Fitting a nanobody to holo-[acyl-carrier-protein] synthase

How can a protein cover exposed hydrophobic groups while satisfying the charges and backbone amides beside them? That is the problem posed by this patch of helices and loops on holo-[acyl-carrier-protein] synthase from Mycoplasmatota. Every structure and binding effect here is computed, and none is measured.

Target sequence: MKIGVDITSISRFKQLTPGFEKRFCHIDELKRLETQVDKAHYLASLWAIKEALFKADNSLCFFDQINIQKNNGLWVYKDWKISTSNEQDLIVAFVATDKE

Starting nanobody: EVQLLESGGGLVQPGGSLRLSCAASGFTLEYYSISWVRQAPGKGPEWVSGINGVDDRAYYADSVKGRFTISRDNSKNTLYLQMNSLRAEDTAVYYCAKIKYVNDLTNFEYRGQGTLVTVSS

Here is the predicted structure of the unmutated complex.
């Protein structure tokens, strides 16, 4: 079983240098970003999830190759179990998988 | 239009060195994870090295660690692969590529035409 956790501030993503999102977002995530109401919250979620994935599995080190989807309110990436929570300005992501 | 153009390949003796370049146009290398992928004759593609777009950290396949160094010069929009202590098994066509999905070397967002490296006595 592999697990990872990360916490980040949503406010870090409100005033990004133009183009910074390309450094960690998949091309399909960039497309979905265009329709997000709260872009900073979405970007912070992706960052926290991908950092948590990297902590759980260091081979997941190229964030723009990781396409995180959201189906029926649930974050989805391959076989990973993914949960996020936020309070005020903080967002936490937890990831787990049974694979070795 | 996006173009990736590899150069610097050639014939070299075992133990020798080569430096590969990948010049990009229509595509800003700095923002993205970019990799070197090689394909030996009659074999499938093999990931060699990558540099991530977040903090420019470099990663290497176990078969090349300590011998190869990836780098990029953002002012020239160019990726490099310094290859030292070359071995016969390093003989391949080397491509620079923007990989679309983790662990999928059959589906590239962009890939160059490649440059041939031959390591032979």
């Amino acid at each position: 079983m592999k697990i990872g956790v990360d916490i980040t501030s949503i406010s870090r993503f409100k005033q990004l240098t133009p183009g910074f999102e390309k450094r960690f977002c998949h091309i399909d995530e960039l497309k979905r970003l265009e329709t997000q109401v709260d872009k900073a919250h979405y970007l912070a979620s992706l960052w926290a999830i991908k950092e948590a994935l990297f902590k759980a599995d260091n081979s997941l080190c190229f964030f723009d190759q990781i396409n995180i989807q959201k189906n029926n309110g649930l974050w989805v990436y391959k076989d990973w179990k993914i949960s996020t929570s936020n309070e005020q300005d903080l967002i936490v992501a937890f990831v787990a998988t049974d694979k070795e | 239009e996006v173009q990736l153009l590899e150069s610097g390949g050639g014939l070299v003796q075992p133990g020798g060195s080569l430096r590969l370049s990948c010049a990009a146009s229509g595509f800003t290398l700095e923002y993205y994870s970019i990799s070197w992928v090689r394909q030996a004759p009659g074999k499938g593609p093999e990931w060699v090295s990558g540099i991530n777009g977040v903090d420019d950290r470099a990663y290497y396949a176990d078969s090349v660690k300590g011998r190869f160094t990836i780098s990029r010069d953002n002012s020239k929009n160019t990726l490099y692969l310094q290859m030292n202590s070359l071995r016969a098994e390093d003989t391949a066509v080397y491509y620079c590529a923007k990989i679309k999905y983790v662990n999928d070397l059959t589906n590239f967002e962009y890939r160059g035409q490649g440059t041939l490296v031959t390591v032979s006595s």

Numbering runs sequentially along each chain, without an antibody scheme. Every change is made in the binder, on the best version so far, which we call the working design.

Problem. Tell me whether changing tyrosine 101 to aspartate affects binding.

Solution. It seems to: predicted binding improves, and this mutant becomes the working design. Tyrosine rests against target His26, whereas aspartate hydrogen-bonds to it, which may suit this polar spot better. Binder Lys100 and Glu109 also gain contact with target His26 and Ile27, respectively.

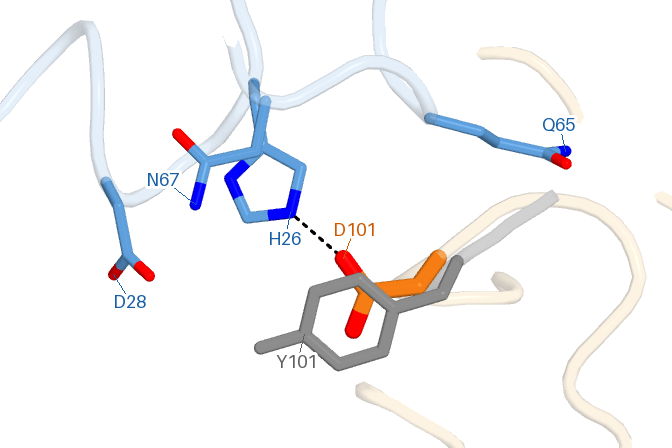
Tyrosine 101 to aspartate near target His26 and Asp28, with the old side chain gray, the new one orange and target residues blue. Only one of the repeated predictions is pictured each time, with dashes for its possible hydrogen bonds; the text goes by what most predictions agree on, which may be fewer bonds.

Problem. Does the isoleucine 99 to proline mutant bind less well than the working design?

Solution. No, it is predicted to bind better, and we keep it. Proline gives up most of isoleucine's contact with target Gln65, but its ring may shape the loop favorably. Binder Ser33 gains a backbone hydrogen bond to that glutamine, binder Lys98 forms a salt bridge with target Asp64, and binder Asp101 moves its hydrogen bond from target His26 to Tyr77.

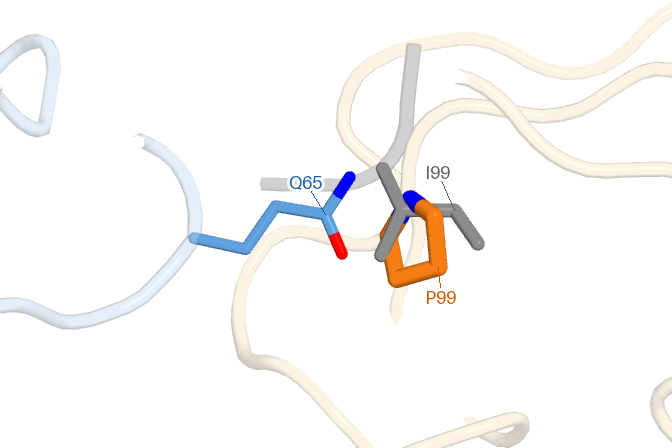
Isoleucine 99 to proline beside target Gln65.

Problem. Briefly: lysine 98 to arginine, and binding?

Solution. The prediction is weaker binding, so lysine stays. Both side chains form the salt bridge with target Asp64, and the contacts do not explain the loss.

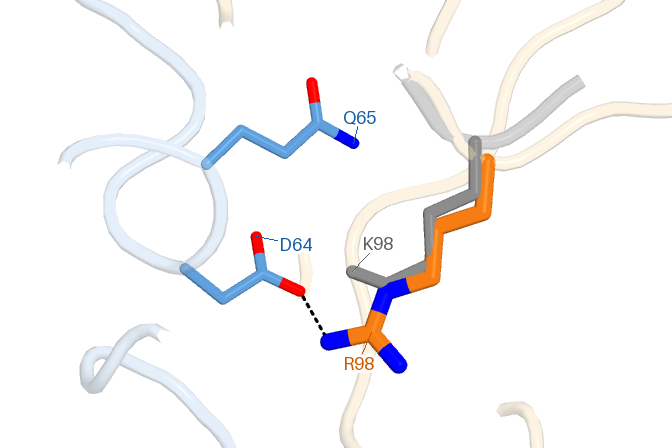
Lysine 98 to arginine beside target Asp64 and Gln65.

Problem. Tell me whether valine 54 to isoleucine, together with lysine 100 to tyrosine, alters binding.

Solution. Apparently so: modelled binding improves, and both changes carry forward. The larger isoleucine retains valine's contacts with target Arg23, Phe24 and Trp47 and also reaches Phe63. Tyrosine keeps the backbone hydrogen bond to target His26, lies against His26 and Asp28, and hydrogen-bonds to the latter. Either change, or both, could be responsible.

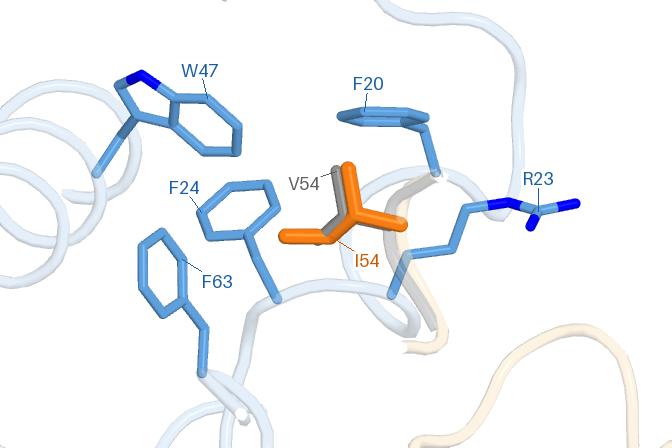
Valine 54 to isoleucine among target Arg23, Phe24, Trp47 and Phe63.

Problem. Does the tyrosine 100 to isoleucine mutant bind less well?

Solution. Yes, less well by prediction, so tyrosine remains. The backbone bond to target His26 survives, but the side-chain contacts with His26 and Asp28 go, as does binder Asn52's bond to target Cys61. A branched, nonpolar side chain may be a poor match for these polar neighbors.

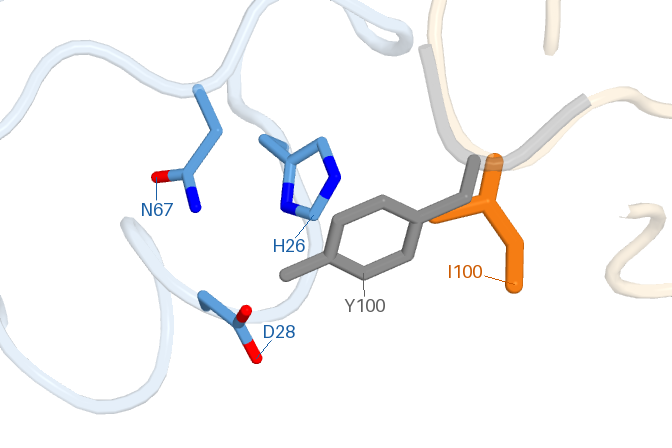
Tyrosine 100 to isoleucine near target His26 and Asp28.

Problem. In brief, what does glutamate 30 to glycine do to binding?

Solution. It has no clear predicted effect, and we keep glutamate. A salt bridge with target Arg23 gives way to a backbone hydrogen bond, suggesting that the charge is dispensable.

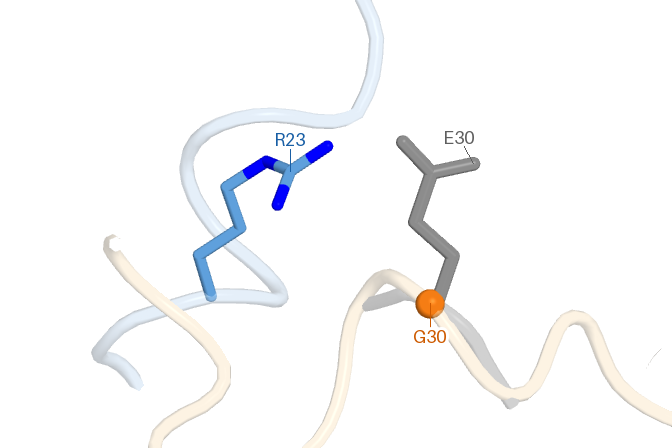
Glutamate 30 to glycine beside target Arg23.

Problem. Tell me whether valine 102 to histidine matters for binding.

Solution. It seems to: computed binding weakens, so valine stays. Valine nestles against target Leu60, Phe62 and Ile66. Histidine keeps the backbone pairing with target Gln65 and reaches Ser59 and Lys78, but leaves Phe62 and Ile66. Its polar ring probably fits this hydrophobic patch less well.

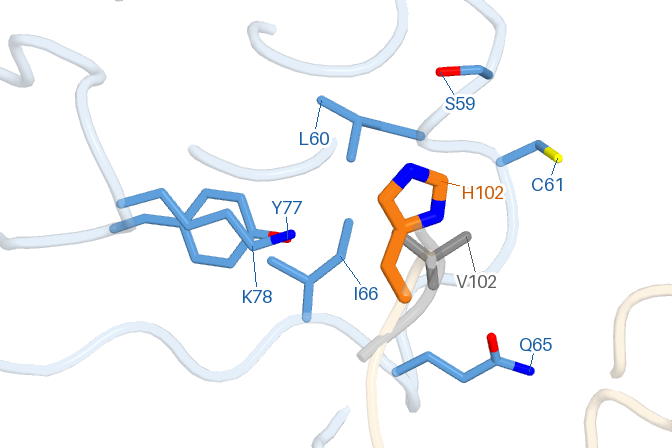
Valine 102 to histidine among target Ser59, Leu60, Gln65 and Ile66.

Problem. Does the glutamate 30 to aspartate mutant bind less well?

Solution. No, it is expected to bind about as well, and the working design stands. The shorter acid still pairs with target Arg23 and adds a backbone hydrogen bond, without evident benefit.

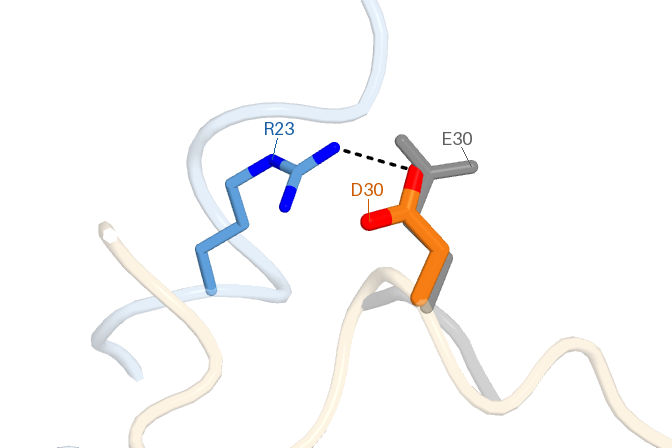
Glutamate 30 to aspartate beside target Arg23.

Problem. Briefly: asparagine 52 to phenylalanine?

Solution. It impairs predicted binding and is set aside. Asparagine touches target Phe62 and hydrogen-bonds to the backbone of Cys61. Phenylalanine meets target Phe62 and Phe63 but cannot make that bond, and binder Ile54 loses its own contact with Phe63. The added ring apparently fails to repay these losses.

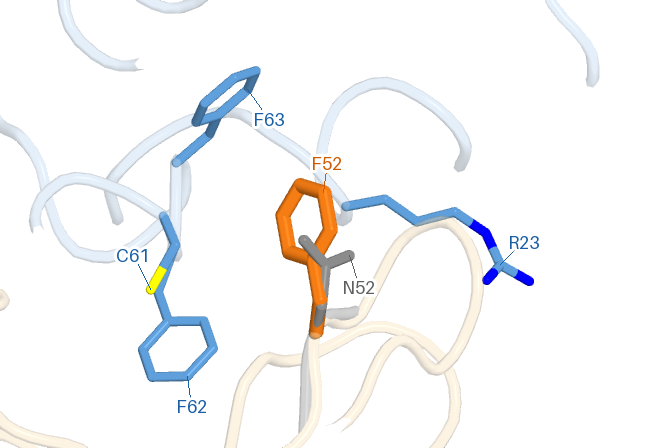
Asparagine 52 to phenylalanine near target Cys61, Phe62 and Phe63.

Problem. Tell me whether valine 102 to asparagine influences binding.

Solution. It appears to: modelled binding weakens, and we retain valine. Asparagine adds hydrogen bonds to the target backbone at Ser59 and Phe62, yet loses Ile66, as histidine does. These bonds may not cover the cost of taking an amide out of water.

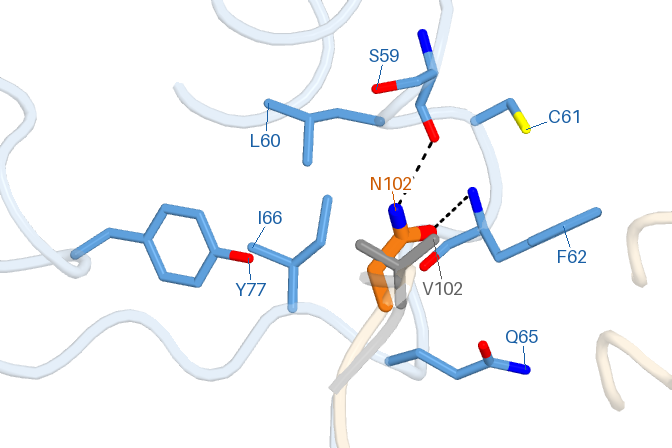
Valine 102 to asparagine among target Ser59, Leu60, Phe62 and Ile66.

Problem. Does the serine 33 to threonine mutant bind less well?

Solution. Yes, far less well by prediction, so serine stays. Both residues touch target Phe62, hydrogen-bond to Asp64, and bond through their backbone to Asp64 and Gln65. The extra methyl group may crowd the site, although the contacts show no cause.

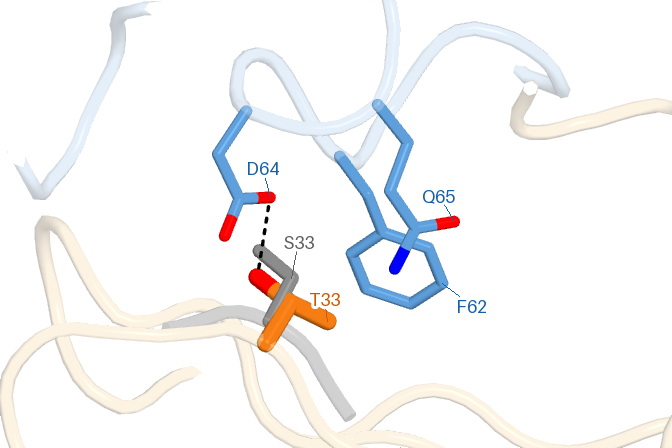
Serine 33 to threonine beside target Phe62, Asp64 and Gln65.

Problem. In short, what does serine 33 to tryptophan do?

Solution. It greatly impairs predicted binding and is dropped. The mutant cannot be placed reliably on the target, so its contacts are unknown. Plausibly, the bulky ring has no room where serine meets target Phe62 and Asp64.

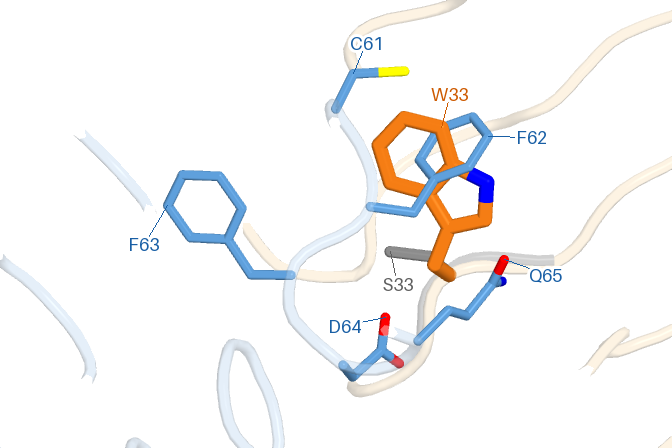
Serine 33 to tryptophan, laid onto the working design's pose, near target Phe62, Asp64 and Gln65.

Problem. Tell me whether tyrosine 32 to lysine, together with tyrosine 100 to lysine, affects binding.

Solution. It doesn't appear to in the prediction, and neither change is kept. Binder position 32 only grazes the target either way. Binder Lys100 holds the backbone bond to target His26 but loses tyrosine's side-chain contacts with His26 and Asp28. Those may matter little, unless the two changes offset each other.

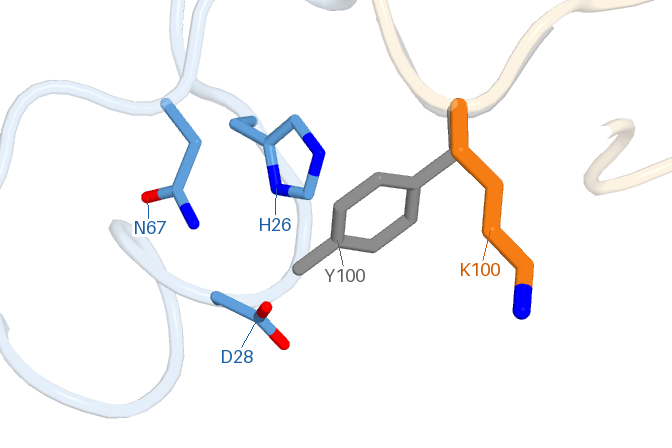
Tyrosine 100 to lysine near target His26 and Asp28.

Problem. Does the serine 35 to glycine mutant bind less well?

Solution. Yes, computed binding is weaker, so serine remains. Serine only brushes target Phe62, and glycine makes no lasting contact. Elsewhere, binder Tyr31, Pro99 and Val102 lose contact with target Lys22, Gln65 and Ile66, respectively, so serine may help support the binding loops.

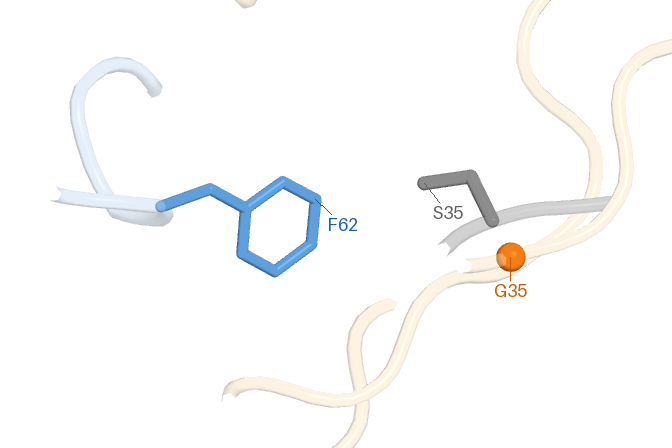
Serine 35 to glycine near target Phe62.

Problem. Briefly: tyrosine 31 to glutamine, and binding?

Solution. Predicted binding is about the same, and tyrosine stays. Its ring leans on target Lys22 and Arg23, which glutamine scarcely reaches, so those contacts seem to contribute little.

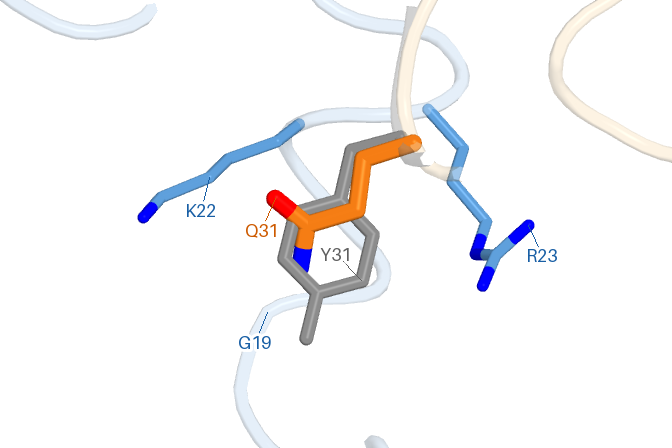
Tyrosine 31 to glutamine near target Lys22 and Arg23.

Problem. Tell me whether tyrosine 32 to histidine makes a difference to binding.

Solution. It seems to: predicted binding improves, and histidine joins the working design. Tyrosine skims target Lys22 and Asp64, and histidine skims only Asp64. Binder Lys98 gains contact with target Gln65, so the benefit may be indirect, but the contacts leave the reason uncertain.

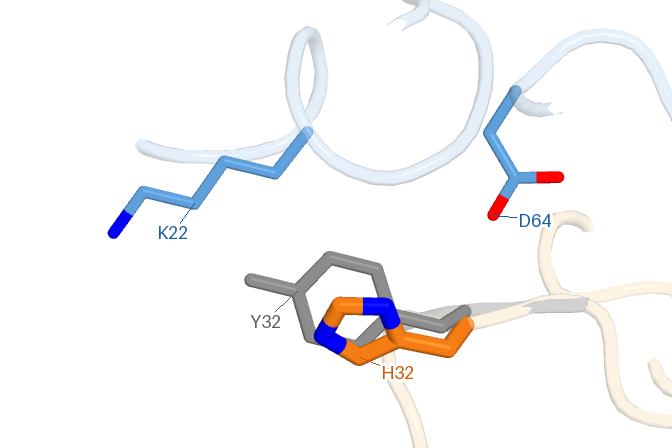
Tyrosine 32 to histidine near target Lys22 and Asp64.

Problem. Does the tyrosine 100 to asparagine mutant bind less well?

Solution. No, it is modelled to bind about as well, and we keep tyrosine. Asparagine loses contact with target Asp28 but keeps the backbone bond to His26 and adds a side-chain hydrogen bond there, which may compensate.

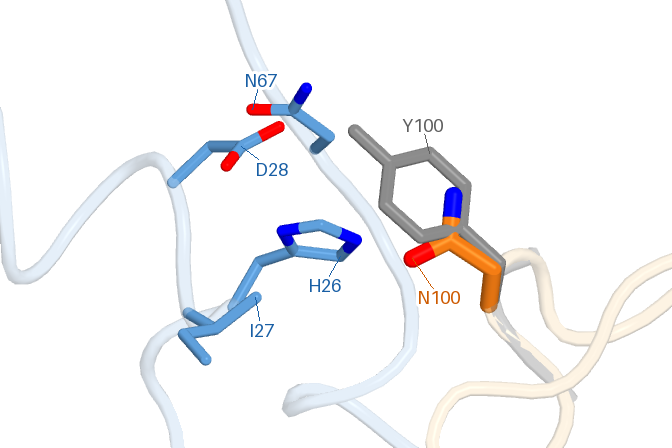
Tyrosine 100 to asparagine near target His26 and Asp28.

The best design overall carries tyrosine 32 to histidine, valine 54 to isoleucine, isoleucine 99 to proline, lysine 100 to tyrosine and tyrosine 101 to aspartate. It is predicted to bind far better than the start, with a confidently modelled interface.

Final nanobody: EVQLLESGGGLVQPGGSLRLSCAASGFTLEYHSISWVRQAPGKGPEWVSGINGIDDRAYYADSVKGRFTISRDNSKNTLYLQMNSLRAEDTAVYYCAKPYDVNDLTNFEYRGQGTLVTVSS

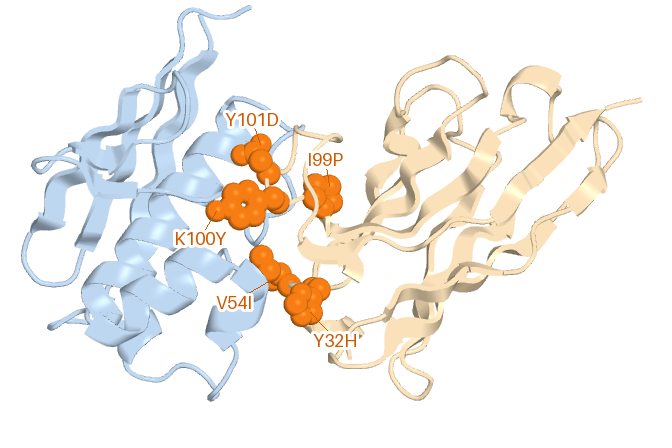
The final complex, with the target pale blue, the binder pale orange and side chains that differ from the start as orange spheres.

What, then, does this target want? Along the target loop from Leu60 to Ile66, the predictions favor a small Ser33 on the binder bonding to target Asp64, Asn52 bonding to the backbone of target Cys61, and a compact, hydrophobic Val102. Binder Trp47 and Tyr59 also meet target Phe62, though neither is varied. The predictions further favor binder Lys98 for its salt bridge, Pro99, and an acidic Asp101, which ends up against target Tyr77 and Lys78. Binder His32 and Ser35 appear to help indirectly. Binder Ile54, against the target's aromatic cluster, and Tyr100 are favored as a pair, though asparagine serves about as well at 100.

Binder positions 30 and 31 tolerate the changes tried. The predictions argue against arginine at 98, isoleucine at 100, phenylalanine at 52, glycine at 35, polar replacements at 102 and, most strongly, added bulk at 33.